Nanobody design against a Varibaculum RelE/ParE toxin

The target is a type II toxin-antitoxin system RelE/ParE family toxin from Varibaculum.

Target sequence: MSARYTVSYTRAAYNDLRGISSYISNSLLAPESAKRQTENLREQIRDLDTLPLRYPLVGWEPWRSMGIRRVAAGKYVIFYEVDENQEKVEVIRVVYSGRNLEEITKDLEK

Starting nanobody, numbered sequentially along the chain: QVQLQESGGGLVQPGGSLRLSCAASGSISSIEIRGWYRQAPGKQRELVAAIMNNSRTYYADSVKGRFTISRDNAKNTVYLQMNSLKPEDTAVYYCTAAGIDARNPYWGQGTQVTVSS

Backbone model:
């Protein structure tokens, strides 16, 4: 069986999640959707505890040479790094794409 | 916008040392990584060293053990300490800074390092 990595957040990544929740809840007036989206993001992040090398490296420097990886989670991108020796994953940032805010709003109207 | 200003380049003999500095100003809150590239005549620009906000570092194999990147957050400045310099380290050294989601880093104007007898 594969190793199980310890997954942690930088302070910036933690604040990214809070900001996402606050924006959806307070600016888009969709607190139930904020709860669902935030939980989906946390679940995707927890799943990095196994096979964290399965997602690609960031395609631009200097992040690629630093070994920073990215994974899409809906309208957001999770940036993380893997320490194979210590079996740790650290989530660096969670960034929304910006180009799918209209799609999020449409989903809420359904 | 971020402005980057390099200093500390010059002429040095083989085996010598130099310390490069890169001061940053402007909208630096989005910067997650800072580093140094170099470009020798007729060669492509190559990443030499980088440092993340969490203090993790990267070094190209050609400089490991000889170069050290560090930063002083109070001065918004990163340093590249270059020891045991070799003629092949001769290049223009460029400071860089980038956010995690940006594809194009900011660049300084460059500082010349020449290692020659």
């Amino acid at each position: 069986m594969s190793a199980r990595y310890t997954v942690s957040y930088t302070r910036a990544a933690y604040n990214d999640l809070r900001g996402i929740s606050s924006y959806i809840s307070n600016s888009l007036l969709a607190p139930e959707s904020a709860k669902r989206q935030t939980e989906n993001l946390r679940e995707q992040i927890r799943d990095l505890d196994t096979l964290p090398l399965r997602y690609p490296l960031v395609g631009w420097e200097p992040w690629r040479s630093m070994g920073i990886r990215r994974v899409a989670a809906g309208k957001y991108v999770i940036f993380y790094e893997v320490d194979e020796n210590q079996e740790k994953v650290e989530v660096i940032r969670v960034v929304y794409s910006g180009r799918n805010l209209e799609e999020i709003t449409k989903d809420l109207e359904k | 916008q971020v402005q980057l200003q390099e200093s500390g380049g010059g002429l040095v003999q083989p085996g010598g040392s130099l310390r490069l500095s890169c001061a940053a100003s402007g909208s630096i809150s989005s910067i997650e990584i800072r580093g140094w590239y170099r470009q020798a005549p007729g060669k492509q620009r190559e990443l030499v060293a980088a440092i993340m906000n969490n203090s993790r570092t990267y070094y190209a194999d050609s400089v490991k053990g000889r170069f050290t990147i560090s930063r002083d957050n109070a001065k918004n400045t990163v340093y590249l300490q270059m020891n045991s310099l070799k003629p092949e380290d001769t290049a223009v050294y460029y400071c860089t800074a980038a956010g995690i989601d940006a594809r194009n880093p900011y660049w300084g104007q460059g500082t010349q390092v020449t290692v020659s007898s």

All structures and effects on binding described here are computed predictions, not measurements.

1. What does A50Y+D101R+R103Y do to the starting nanobody? It is predicted to impair binding. Originally, binder A50 grazes target M66, while D101 and R103 in CDR3 rest against target V95 and W60. The mutant cannot be placed reliably on the toxin, so the effects of added bulk and altered charge cannot be separated. The starting design remains the parent sequence.

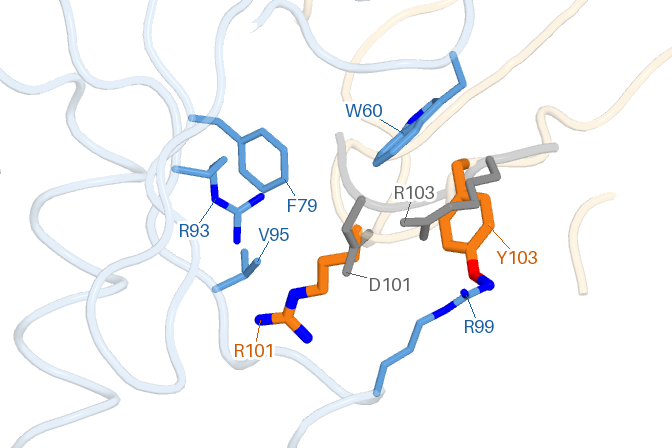
R103Y and D101R near target W60, F79, R93, V95 and R99, with old side chains gray, new ones orange and target residues blue. Here and below, any dashes link polar atoms that lie close in one sampled model; the text counts only contacts that most of the models share.

2. How does E32F+R103K fare? Predicted binding is impaired, and the edits are dropped. In CDR1, binder E32 lies against target W63 and forms a salt bridge with target R93, which phenylalanine cannot do. Losing that charge pair may matter, but the mutant's placement is uncertain and R103 changes too.

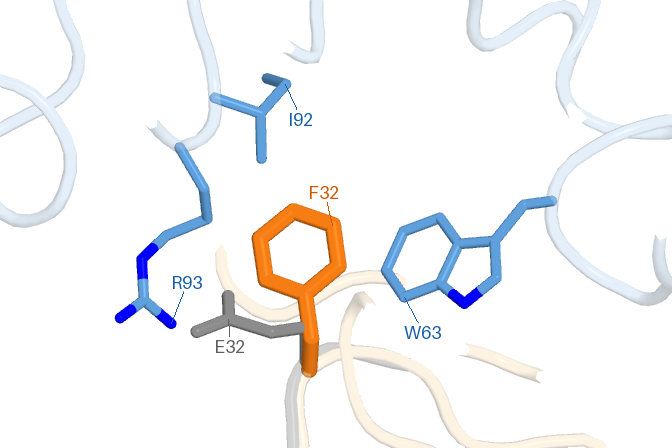
E32F, overlaid on the parent's pose, with target W63, I92 and R93.

3. What happens with Y58F+G99R? This mutant is predicted to improve binding greatly and becomes the parent sequence. Without its hydroxyl, the ring at CDR2 position 58 touches target S65 as well as M66, whose nonpolar side chain plausibly suits phenylalanine. Binder R56 also gains contact with target M66, including a backbone hydrogen bond. Yet R99 only brushes target W63, where G99 made a backbone hydrogen bond. Binder I100 loses its bond to target W60, and binder M52 loses contact with target W63 and I92. These mixed changes do not readily explain so large a gain.

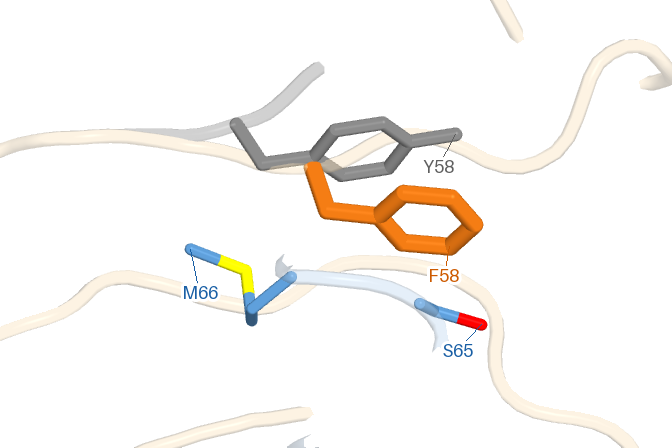
Y58F beside target S65 and M66.

4. What is the effect of I33A+A98Q? The edits are predicted to improve binding, and both are carried forward. In CDR1, A33 keeps only target W63 of the P62, W63 and M66 patch that isoleucine covered. In CDR3, Q98 reaches further than alanine, lying against target W63 and hydrogen bonding to the backbone of target E61. Binder E32 gains contact with target I92, and framework L47 with target E61. Trimming one side chain may make room for the other.

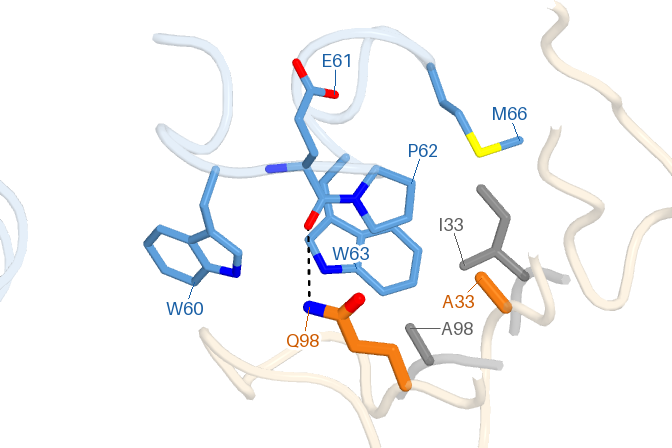
I33A and A98Q with target W60, E61, P62, W63 and M66.

5. How does the CDR2 mutant I51K+R56N+T57V compare? Predicted binding improves, making it the new parent sequence. Binder N56 trades arginine's salt bridge with target E81 for a hydrogen bond, while touching target M66 and bonding to its backbone. A short amide seems well suited to linking these two partners. Binder A50 also settles against target M66. K51 and V57 only skim that methionine, so their contributions are unclear.

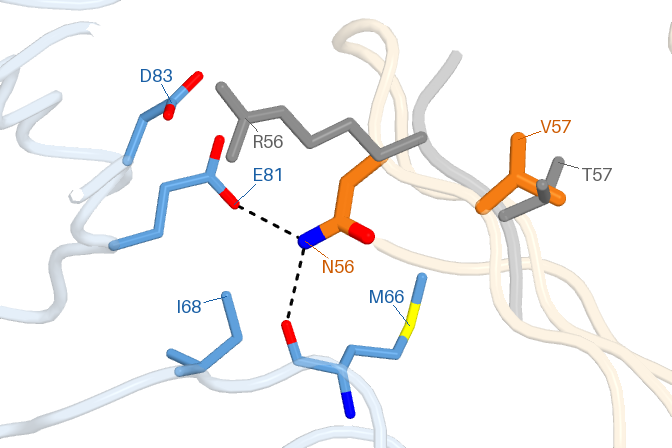
R56N and T57V with target M66, I68, E81 and D83.

6. What does A50I+I100W+A102F do? It is predicted to impair binding severely and is set aside. Each larger side chain reaches more of the target: I50 adds P62, W100 adds I68, and F102 touches W60, F79 and I104. However, binder A102's backbone hydrogen bond to target W60 disappears, as does binder Q98's bond to target E61. Binder E32 and L47 also lose contact with target I92 and E61, respectively. The bulk may push the loops out of position.

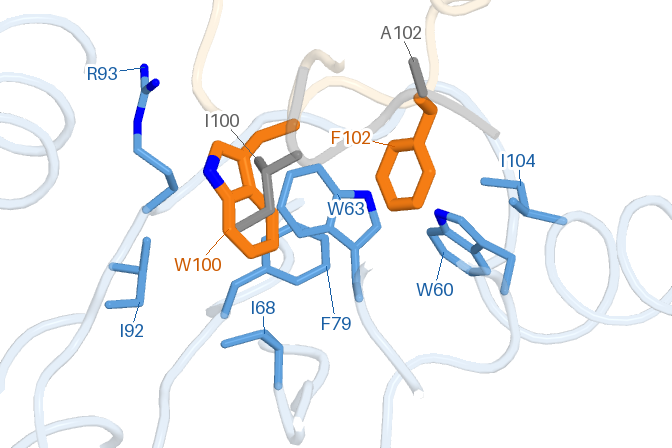
I100W and A102F among target W60, W63, I68, F79, I92, R93 and I104.

7. What about F58I+I100V? A large impairment of binding is predicted, so the parent sequence stays. Binder I100 sits against target W63, F79, I92 and R93, and the shorter valine no longer reaches I92. Binder I58 keeps the ring's partners and adds target P62, while binder A50 shifts from target M66 to P62. An underfilled hydrophobic site and a displaced CDR2 are both plausible causes.

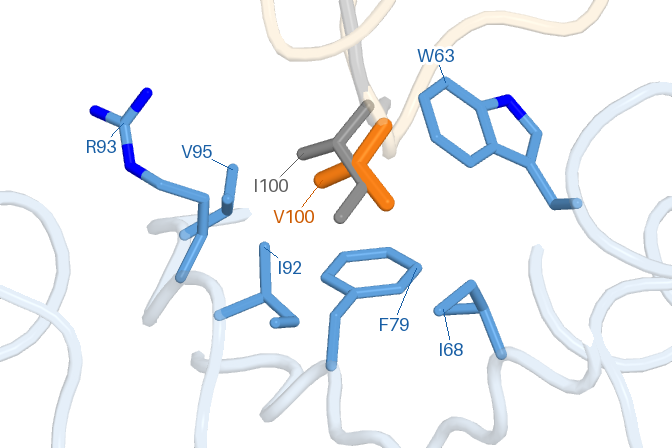
I100V with target W63, I68, F79, I92, R93 and V95.

8. How does M52F+N54D+R103K perform? The mutant is predicted to impair binding sharply and is discarded. In CDR2, F52 misses target I68, which flexible methionine reaches. Binder N54 hydrogen bonds to target E81 and E90, whereas D54 finds no lasting partner, probably because these acids repel it. In CDR3, K103 keeps target W60 but loses arginine's contact and backbone hydrogen bond with target K110. Binder E32 and F58 lose contacts as well.

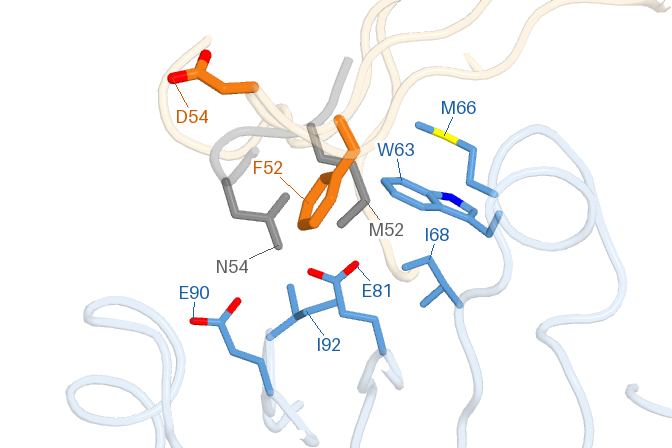
M52F and N54D with target W63, M66, I68, E81, E90 and I92.

9. What follows from E32Y+M52F+R99I? Predicted binding is heavily impaired, and none of the edits is kept. Tyrosine cannot reproduce binder E32's salt bridge with target R93. A rigid ring may also fit poorly where binder M52 lies among target W63, M66, I68 and I92. Both ideas agree with earlier mutants, but no dependable pose emerges to check them.

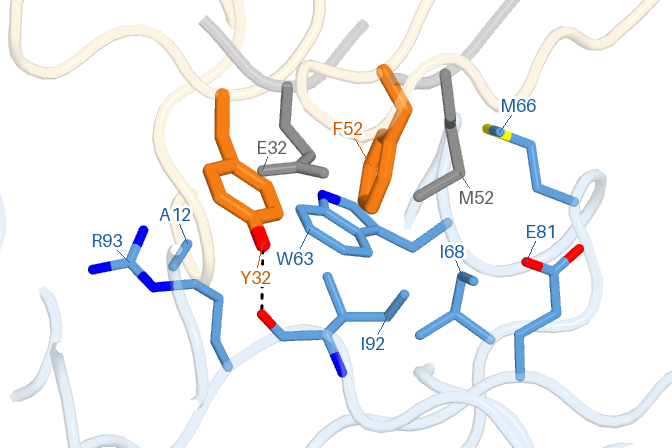
M52F and E32Y with target A12, W63, M66, I68, E81, I92 and R93.

10. What does N56F+Q98V+R103L change? It is predicted to impair binding greatly, leaving the parent sequence in place. The original residues hydrogen bond to the target: N56 to M66 and E81, Q98 to E61, and R103 to K110. None of the replacement side chains can form such bonds, which may explain why the mutant has no clear binding position.

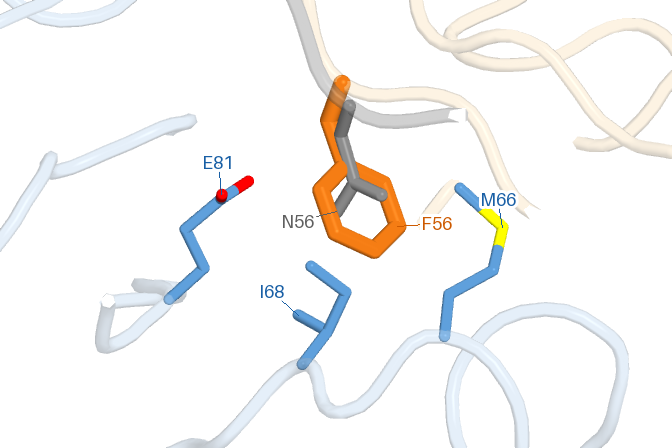
N56F near target M66, I68 and E81.

11. How does A50V+V57S fare? These CDR2 edits are predicted to impair binding and are not retained. Binder V50 touches target P62 in addition to M66, while S57, like valine, only grazes M66. Elsewhere, binder N56 loses its contact and hydrogen bond with target M66, and binder I100 loses target I92. Even modest growth at position 50 may shift the neighboring loops.

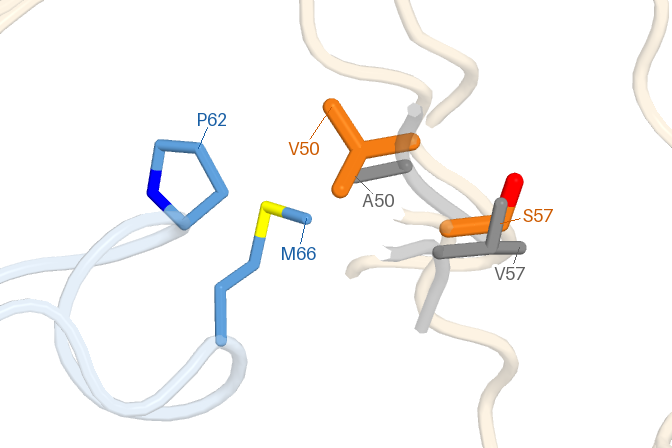
A50V and V57S beside target P62 and M66.

12. What happens with R99I+R103Q? Impaired binding is predicted, and the parent sequence is unchanged. Binder position 99 makes only glancing contact with target W63 either way. Q103 still meets target W60 but loses K110, perhaps because it is too short. Binder I100 gains a backbone hydrogen bond to target W63 while losing contact with target I92.

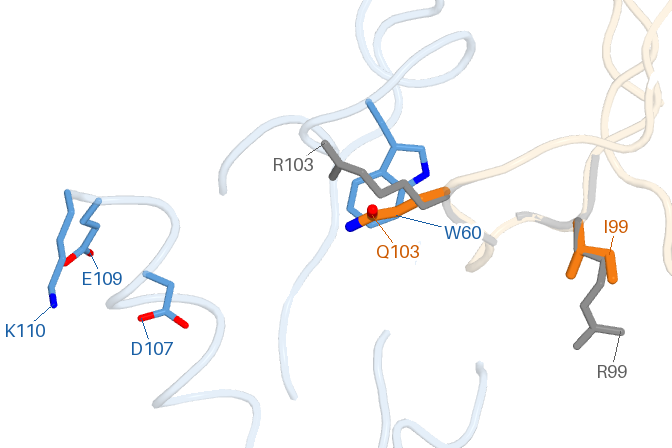
R103Q and R99I with target W60, D107, E109 and K110.

13. What is the effect of A50G+K51R+N56D? The mutant is predicted to impair binding severely and is dropped. Glycine removes the methyl group that binder A50 sets against target M66, and D56 puts a negative charge where asparagine bonds to target E81. Binder K51 has little contact to lose. Repulsion is a reasonable guess, though the mutant's pose is too uncertain to tell.

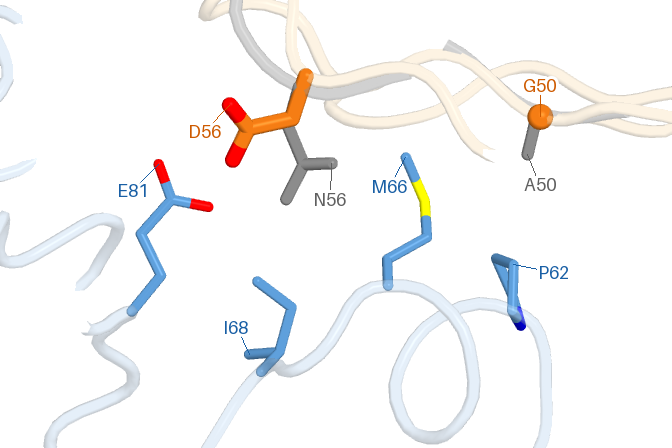
N56D and A50G, overlaid on the parent's pose, with target P62, M66, I68 and E81.

14. How does F58M+I100D+D101W compare? Predicted binding suffers a large impairment, so the edits are discarded. Binder M58 keeps target S65 and M66. D100 loses all of isoleucine's regular contacts, as expected of a charge at a largely hydrophobic site. Binder W101 takes its place against target W63, F79, I92 and R93 and adds I68, but gives up D101's contact with V95. Binder Q98 loses its hydrogen bond to target E61, suggesting that CDR3 rearranges.

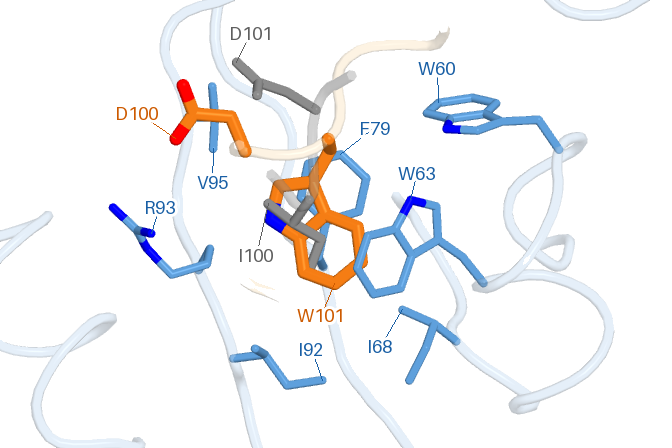
D101W and I100D among target W60, W63, I68, F79, I92, R93 and V95.

15. What does I100W+R103W do? It is predicted to impair binding greatly and is not kept. Binder W100 again adds target I68, while W103 retains target W60 but loses K110. As in mutants 6 and 14, binder Q98 loses its bond to target E61 and binder E32 loses target I92. All three put a tryptophan into the same site, which suggests that it crowds the surrounding contacts.

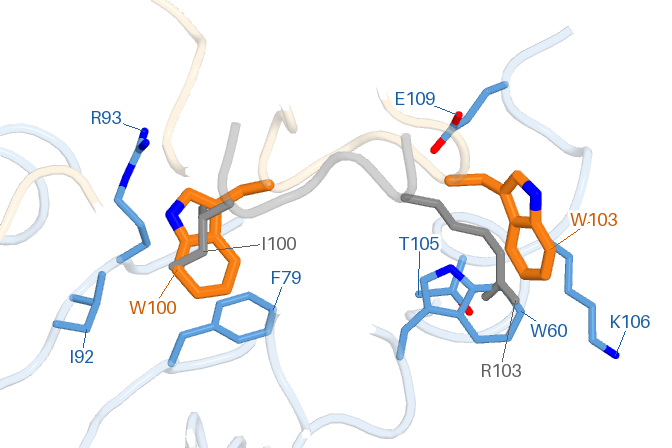
I100W and R103W with target W60, F79, I92, R93, T105, K106 and E109.

16. What about N56R+F58N? The pair is predicted to impair binding sharply, and the parent sequence stands. Binder R56 restores the salt bridge with target E81 and keeps the bond to target M66. N58 touches M66 but loses target S65. Binder L47 loses target E61 and P62, and binder A50 moves from target M66 to P62. Since earlier parent sequences tolerate R56, losing the ring is the likelier cause, although neither edit is tested alone.

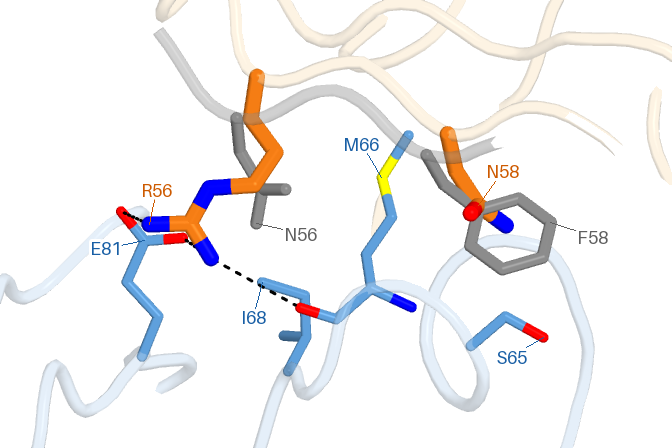
N56R and F58N with target S65, M66, I68 and E81.

The best design overall is mutant 5, which carries I33A+I51K+R56N+T57V+Y58F+A98Q+G99R. It has a confidently modelled interface and is predicted to bind far better than the starting nanobody.

Final sequence: QVQLQESGGGLVQPGGSLRLSCAASGSISSIEARGWYRQAPGKQRELVAAKMNNSNVFYADSVKGRFTISRDNAKNTVYLQMNSLKPEDTAVYYCTAQRIDARNPYWGQGTQVTVSS

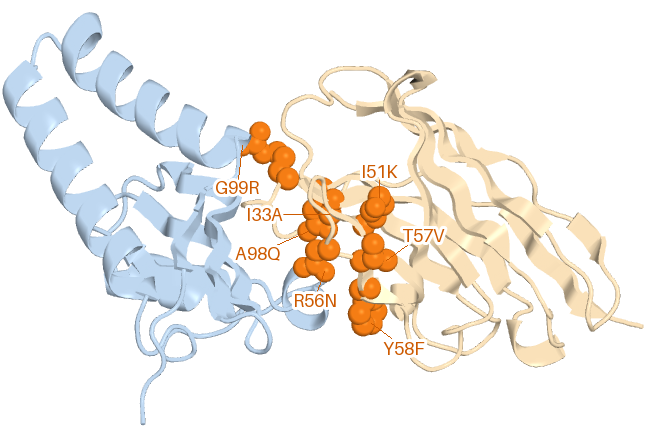
The whole final complex, with the target pale blue, the binder pale orange and side chains that differ from the start as orange spheres.

What does this target want from a binder? Every mutant combines edits, so the preferences at single positions are inferences. The predictions favor medium-sized hydrophobic side chains at the center: binder I100 against target W63, F79, I92 and R93, and flexible M52 against target W63, M66, I68 and I92. Around the target's P62 to M66 helix, they favor phenylalanine at binder position 58 and small alanines at 33 and 50.

Around this core, the predictions favor specific polar partners. Binder E32 supplies an acid for target R93, and N54 and N56 offer neutral amides to the target's acidic E81 and E90 patch. Binder Q98, A102 and R103 hydrogen bond to the target at E61, W60 and K110, respectively, with arginine's length apparently useful.

The predictions argue against acids at binder positions 54, 56 and 100, aromatic rings at 32 and 52, resizing 50 or 100, and replacing F58 or R103. Extra bulk often touches more of this target while predicted binding worsens, so a new contact is best judged alongside those it displaces.